Designing a minibinder for a cyanobacterial response regulator

The target is a complementary adaptation response regulator homolog from Cyanobacteriota, and the sequence used may be a single domain of it.

Target sequence: MEKQSCNPADLMDQATETRQPNACGHETRPRTILIIDDEEAIQMVIRFGLQMTASWTVLTADSGLTGVQIAQAEQPDAILLDYMMPKMDGMATLKALQSCSETNRIPVIFLTAKVQSLEEQLQTLGISGVITKPFNALDLSKQIAKILEWIE

The starting binder has 79 residues and meets the target through two helices.

Starting binder: SLSPEEEERLEHRWLRYLEKYKRDLREARRAFRDAIRRGASDEEVRLARKRVDALESAIQSAKNMIEYYREKKRRREQQ

Here is the predicted structure of the unmutated complex.
Amino acid sequence: MEKQSCNPADLMDQATETRQPNACGHETRPRTILIIDDEEAIQMVIRFGLQMTASWTVLTADSGLTGVQIAQAEQPDAILLDYMMPKMDGMATLKALQSCSETNRIPVIFLTAKVQSLEEQLQTLGISGVITKPFNALDLSKQIAKILEWIE
Amino acid sequence: SLSPEEEERLEHRWLRYLEKYKRDLREARRAFRDAIRRGASDEEVRLARKRVDALESAIQSAKNMIEYYREKKRRREQQ
């Protein structure tokens, strides 16, 4: 998937529309974002913010194990992964996602209250970025798109 | 986009979430201090702190959403 931001390929082969300010010959597609975070309040504000500002589909998981299962089944365009969770924390969840061929190409962004060194370890960890808590949910879609270089 | 009436309903919904999260935050802060006082495990203390941080973040986001809708209302009323 070319940056995955533009790949409903069969429809784009037929459509010749340009509806964006920077019309480049293809349409913006709704994204699916999986949120893996055991805090319901965080899930709620992220869902609302992404749906309101970008009309993206938001899936939620309250644990690492459930998150891996949903990622396998639903193939989201990206995963926001909480760094600290009970039992199966963010690092263990990241390892599980990277060990499965069905999910190892899905970009992962850590969502964390403490970033002390994670931004310095992006390439080593194989993650696409870090978003710090507290965050403004109204800015989140732009932050995600910037980190992932999505054309929006 | 949403009608003004729908936007007002969402503002009021987020006011209710804000108040809920504020109550939850008070409880989470108490639980965090109690965990420290009891000498709870490092994991229990870190998870208690995480809940405090999560609720602080959710409260800030709720405030931003409320202000977003209030600003839209102000702009409509000035036109």

The target's site includes a hydrophobic helix face (Ala41, Ile42, Met44, Val45, Phe48, Met52) and an acidic cluster (Asp37, Asp38, Glu39, Asp82), along with the Met84 loop, the stretch from Lys133 to Leu138 and the N-terminal segment. All structures and binding effects here come from prediction, with none measured in a laboratory. Each round mutates the binder's parent sequence, meaning the best design so far, and is compared with it.

Round 1. Problem: Binder Glu43 grazes target Lys87, and binder Arg51 forms a salt bridge with target Glu39. What follows from Glu43 to Asp and Arg51 to Lys? Solution: Predicted affinity falls, and the parent sequence stays. Asp43 has no steady contact, while Lys51 keeps the salt bridge. Both charges are preserved, and the contacts offer little explanation.

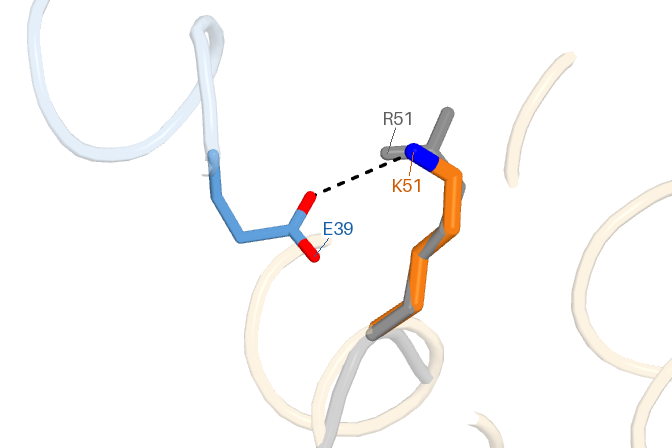
Arg51 to Lys beside target Glu39, with the old side chain gray, the new one orange and target residues blue. Throughout, dashed lines are the polar contacts of just the one model drawn; the text counts only contacts that most of the models share.

Round 2. Problem: Binder Lys50 forms salt bridges with target Asp37, Asp38 and Asp82, Tyr68 rests on target Met52 and Leu138, and Tyr69 on target Phe48. How do Lys50 to Asn, Tyr68 to Phe and Tyr69 to Lys fare? Solution: The modelled interface deteriorates, so all are dropped. Phe68 keeps its partners, but Lys69 leaves Phe48, and Asn50 holds only target Met84. A new salt bridge from binder Lys20 to target Glu40 does not compensate. Lost ring packing and weaker pairing with the acidic cluster may both contribute.

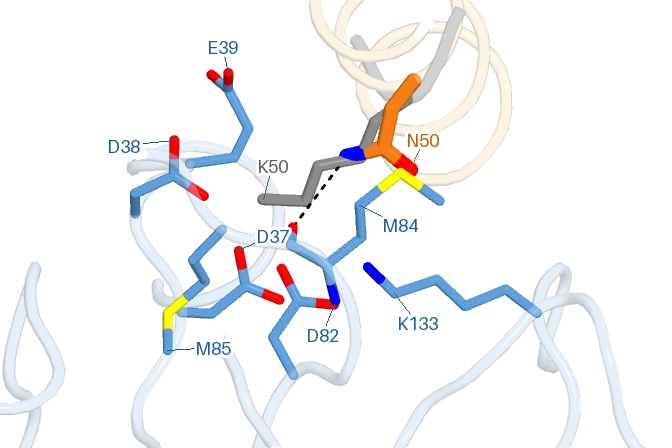
Lys50 to Asn, with target Asp37, Asp38, Asp82 and Met84.

Round 3. Problem: Binder Leu10 brushes target Phe48, Leu55 brushes target Ala41, and Arg51 pairs with target Glu39. What is the effect of Leu10 to Met, Arg51 to Ile and Leu55 to Phe? Solution: The variant is far less likely to bind, by the model, and is discarded. It cannot be placed reliably on the target. Isoleucine cannot form the Glu39 salt bridge, a plausible cost, though no mutation is isolated.

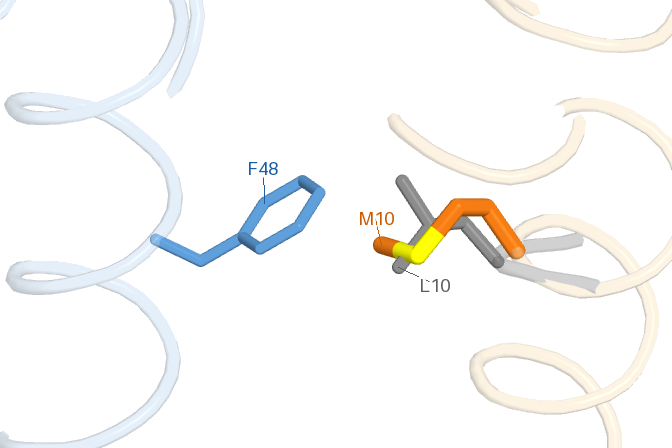
Leu10 to Met in an overlay, with target Phe48.

Round 4. Problem: Binder Glu43 lies at the edge of target Lys87, while Lys50 and Arg51 engage the acidic cluster. What happens with Glu43 to Gln, Lys50 to Glu and Arg51 to Lys? Solution: Computed binding goes down sharply, and the parent sequence stands. No trustworthy arrangement of the complex emerges. Glu50 would point a negative charge at the target's aspartates, making repulsion the likeliest cause.

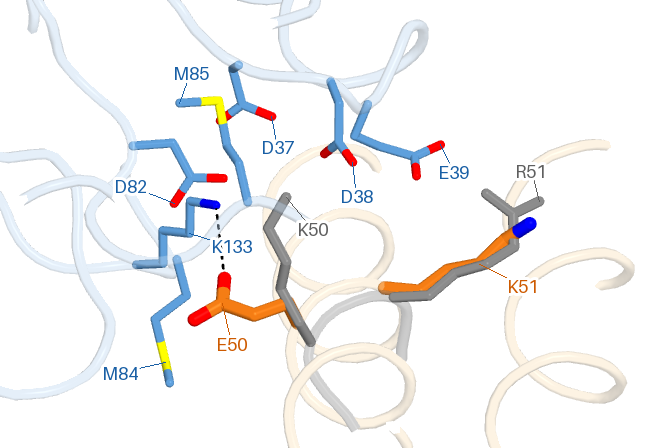
Lys50 to Glu and Arg51 to Lys, with target Asp37, Asp38, Glu39 and Asp82.

Round 5. Problem: Binder Arg13 has no steady partner, Tyr21 touches target Ala41, and Leu47 lies on target Met84 and Pro86. How do Arg13 to Phe, Tyr21 to Trp and Leu47 to Met fare? Solution: Predicted affinity rises, and all three enter the parent sequence. Phe13 meets target Met44 and Phe48, Trp21 spreads across Ala41, Met44 and Val45, and Met47 keeps the loop contacts. Binder Met65 loses target Val45. Broader aromatic cover of the hydrophobic helix probably drives the gain, although the credit cannot be divided.

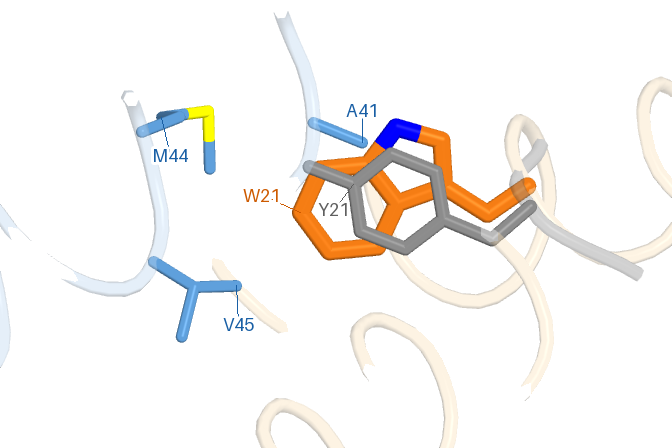
Tyr21 to Trp, with target Ala41, Met44 and Val45.

Round 6. Problem: Binder Leu2, ahead of the first helix, makes no lasting target contact. What does Leu2 to Arg do? Solution: Computed binding is essentially unchanged, and Leu2 stays. Arg2 finds no partner either, which probably explains why the added charge matters so little.

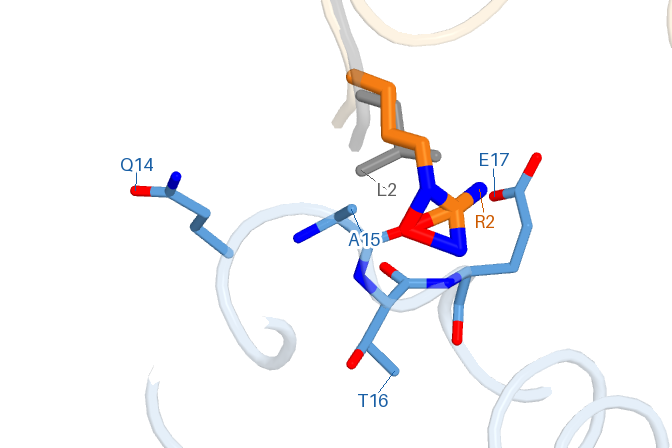
Leu2 to Arg, with target Gln14, Ala15, Thr16 and Glu17.

Round 7. Problem: Binder Met65, on the second helix, now touches only target Leu138. What follows from Met65 to Phe? Solution: The modelled interface improves, and Phe65 is carried forward. Its ring contacts target Val45, Phe48, Gly49, Ala137 and Leu138. Glycine has no side chain, so Gly49 probably leaves a hollow that a flat, rigid ring fills better than methionine.

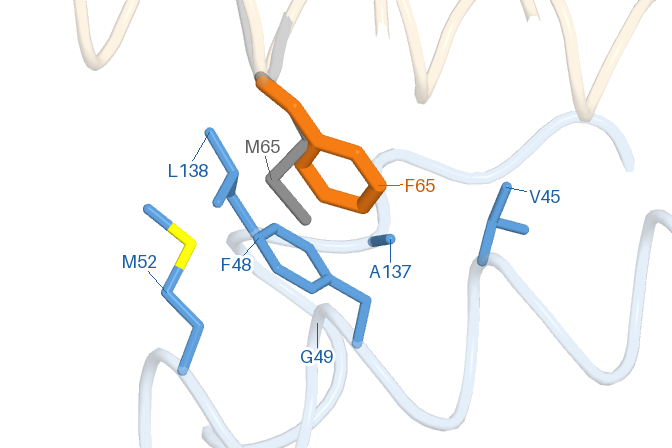
Met65 to Phe, with target Val45, Phe48, Gly49, Ala137 and Leu138.

Round 8. Problem: Binder Glu43 has no steady contact, Ala58 sits against target Ala41, and Tyr68 against target Met52. What comes of Glu43 to Leu, Ala58 to Lys and Tyr68 to Glu? Solution: Predicted affinity falls steeply, so none is kept. The model finds no convincing placement for the binder. Lys58 may crowd a close approach between helices, and Glu68 would set a charge against hydrophobic surface.

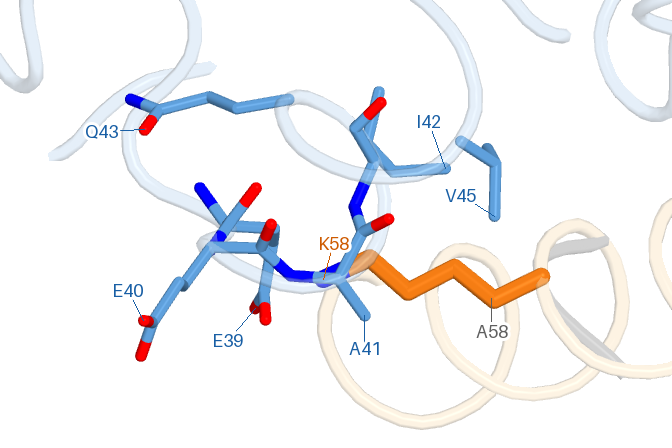
Ala58 to Lys in an overlay, with target Glu39, Ala41, Ile42 and Val45.

Round 9. Problem: Binder Ala54 nestles against target Glu39 and Ile42. How does Ala54 to Met fare? Solution: Computed binding goes down, and alanine stays. Met54 additionally reaches target Lys133, but binder Lys50 loses its salt bridge to Asp37, and Ala58 loses Ala41. The longer side chain seems to prop the helix away from the target.

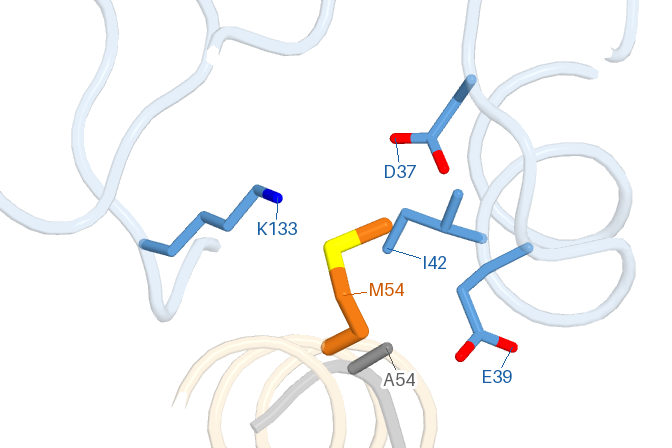
Ala54 to Met, with target Asp37, Glu39, Ile42 and Lys133.

Round 10. Problem: Binder Glu43 is free of the target, and Tyr69 lies on target Phe48 and Met52. What is the effect of Glu43 to Arg and Tyr69 to Phe? Solution: Predicted affinity holds about level, and the parent sequence is retained. Arg43 also stays clear of the target, and Phe69 keeps the same partners. The ring at 69 appears to matter more than its hydroxyl.

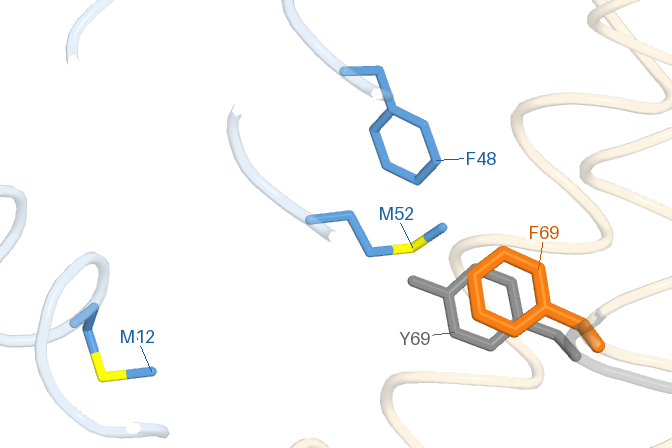
Tyr69 to Phe, with target Met12, Phe48 and Met52.

Round 11. Problem: Binder Leu10 touches target Pro8, Leu11 and Phe48, Glu43 has no partner, and Lys50 pairs with the aspartates while lying near target Lys133. What happens with Leu10 to Phe, Glu43 to Lys and Lys50 to His? Solution: The variant is about as likely to bind, by the model, and is not adopted. Phe10 trades Leu11 for Met12, and Lys43 makes no steady contact. His50 gives up the salt bridges but hydrogen bonds to Asp82 and the Met84 backbone. That bonding, relief of repulsion from Lys133, or the other mutations may offset the loss.

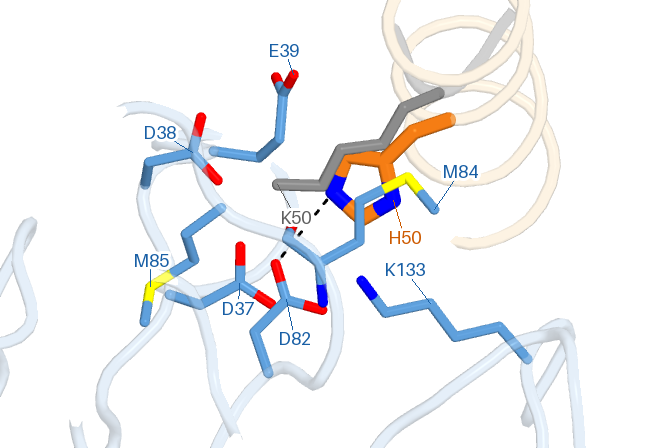
Lys50 to His, with target Asp37, Asp38, Asp82, Met84 and Lys133.

Round 12. Problem: Binder Ala58 faces target Ala41. What does Ala58 to Tyr do? Solution: The modelled interface deteriorates badly, and Ala58 remains. Tyr58 hydrogen bonds to target Glu39 and touches Ala41 and Ile42, yet binder Trp21 loses Val45, and Met47 loses Met84 and Met85. As suspected with lysine, bulk here probably disturbs the seating of the whole binder.

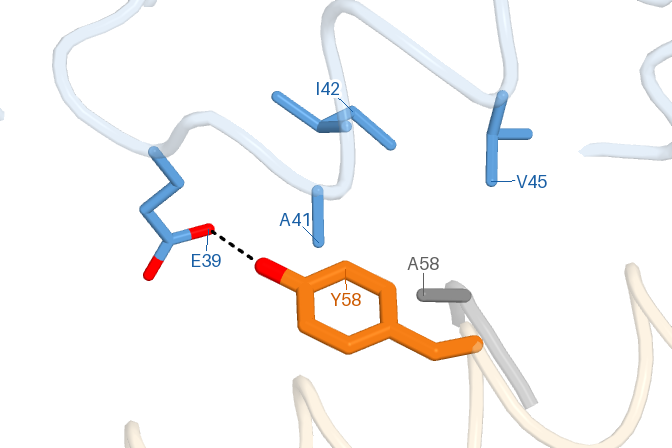
Ala58 to Tyr, with target Glu39, Ala41, Ile42 and Val45.

Round 13. Problem: Binder Ala54 contacts target Glu39 and Ile42, Asn64 hydrogen bonds to target Asn136, and Tyr69 covers target Phe48 and Met52. How do Ala54 to Leu, Asn64 to Gln and Tyr69 to Thr fare? Solution: Computed binding goes down a long way, and all are rejected. Gln64 lacks the hydrogen bond, and Thr69 loses its hold on the target. Leu54 keeps its neighbours, but the Lys50 bridge to Asp37 breaks, as it does with Met54. Crowding and lost contacts probably add up.

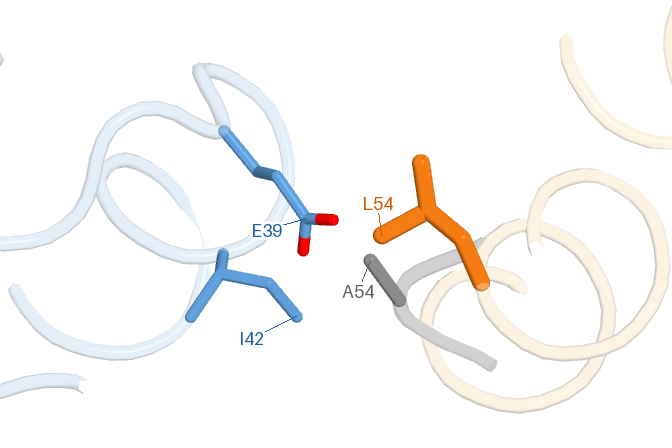
Ala54 to Leu, with target Glu39 and Ile42.

Round 14. Problem: Binder Leu10 meets target Pro8, Leu11 and Phe48, and Ser57 rests on target Pro134. What follows from Leu10 to Val and Ser57 to Asp? Solution: Predicted affinity rises, and both join the parent sequence. Val10 keeps Pro8 and Phe48, Asp57 keeps Pro134, and binder Leu2 now settles on target Leu11 and Met12. The smaller valine may let the two N-terminal segments fit together, but neither mutation is tested alone.

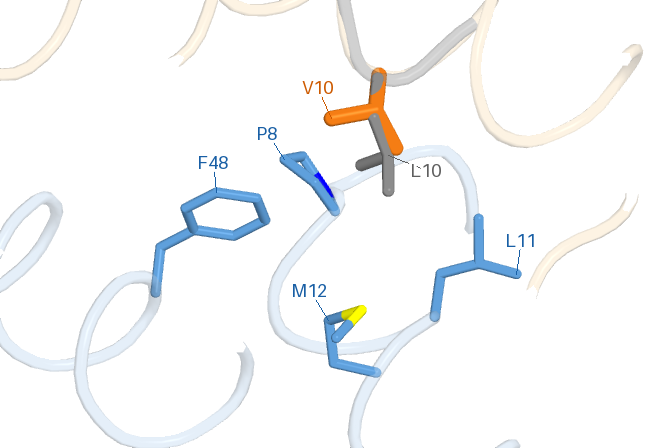
Leu10 to Val, with target Pro8, Leu11, Met12 and Phe48.

Round 15. Problem: Binder Ala54 still lies against target Glu39 and Ile42. What comes of Ala54 to Ser? Solution: Computed binding hardly moves, so alanine is kept. Ser54 has the same partners. Given the methionine and leucine variants, small size seems to be what this position needs.

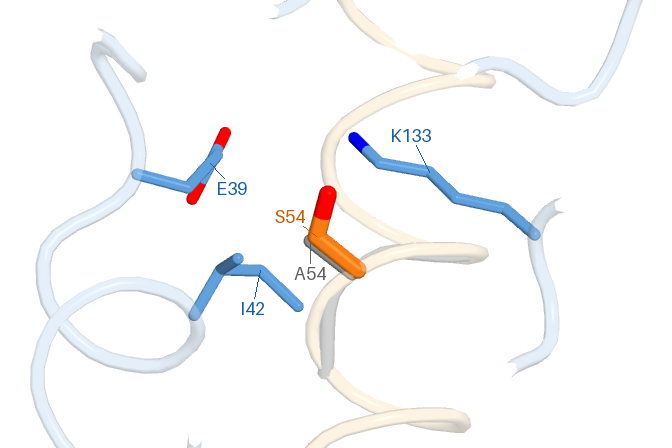
Ala54 to Ser, with target Glu39, Ile42 and Lys133.

Round 16. Problem: Binder Trp21 covers target Ala41, Met44 and Val45, and Phe65 sits over target Gly49 and its neighbours. What is the effect of Trp21 to Thr and Phe65 to Leu? Solution: The variant is much less likely to bind, by the model, and is set aside. Thr21 has no steady contact, Leu65 keeps only Phe48 and Leu138, and binder Asn64 loses its hydrogen bond. The smaller side chains probably leave too much hydrophobic surface uncovered.

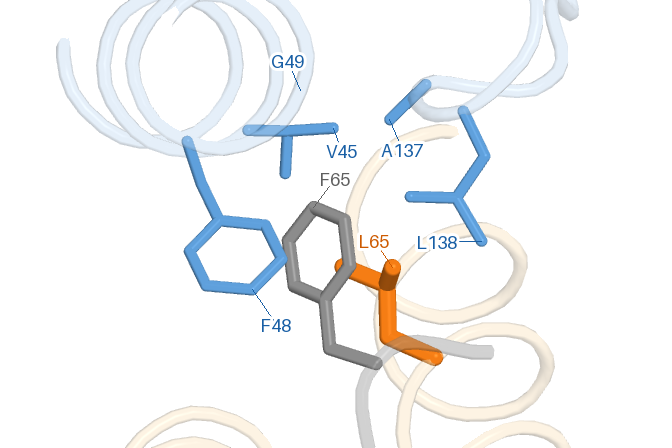
Phe65 to Leu, with target Val45, Phe48, Gly49, Ala137 and Leu138.

The best design overall comes from round 14 and carries Leu10 to Val, Arg13 to Phe, Tyr21 to Trp, Leu47 to Met, Ser57 to Asp and Met65 to Phe. Its interface is modelled with confidence, and its predicted binding is far better than that of the starting binder.

Final binder: SLSPEEEERVEHFWLRYLEKWKRDLREARRAFRDAIRRGASDEEVRMARKRVDALEDAIQSAKNFIEYYREKKRRREQQ

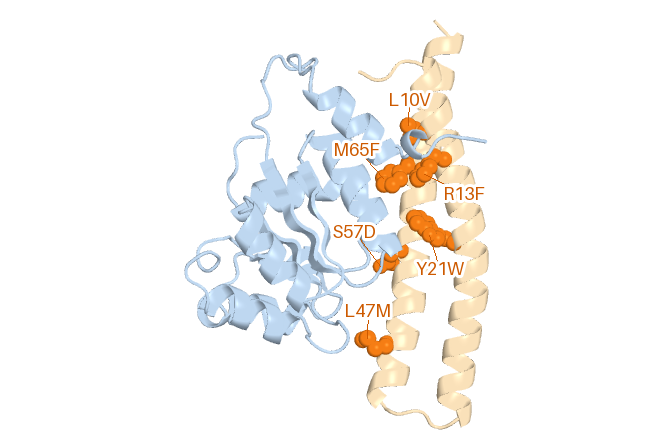
The final complex, with the target pale blue, the binder pale orange and side chains that differ from the start as orange spheres.

The predictions favor aromatic cover of the target's hydrophobic helix, supplied by binder Phe13, Trp14, Tyr17, Trp21, Phe65, Tyr68 and either Tyr or Phe at 69. Phe65 has the clearest individual support. They also favor small side chains where the binder approaches closely, with Ala or Ser at 54 and Ala at 58.

At the target's acidic cluster, the favored binder residues are Arg51 and Lys50, with histidine tolerated at 50 in one combination. Binder Met47 on the Met84 loop, Asn64 against Asn136, and the pair Val10 and Asp57 complete the favored design, while position 43 appears to accept either charge. The predictions argue against bulk at 54 or 58 and, less directly, against a negative charge at 50 or the loss of the rings at 21, 65 and 69.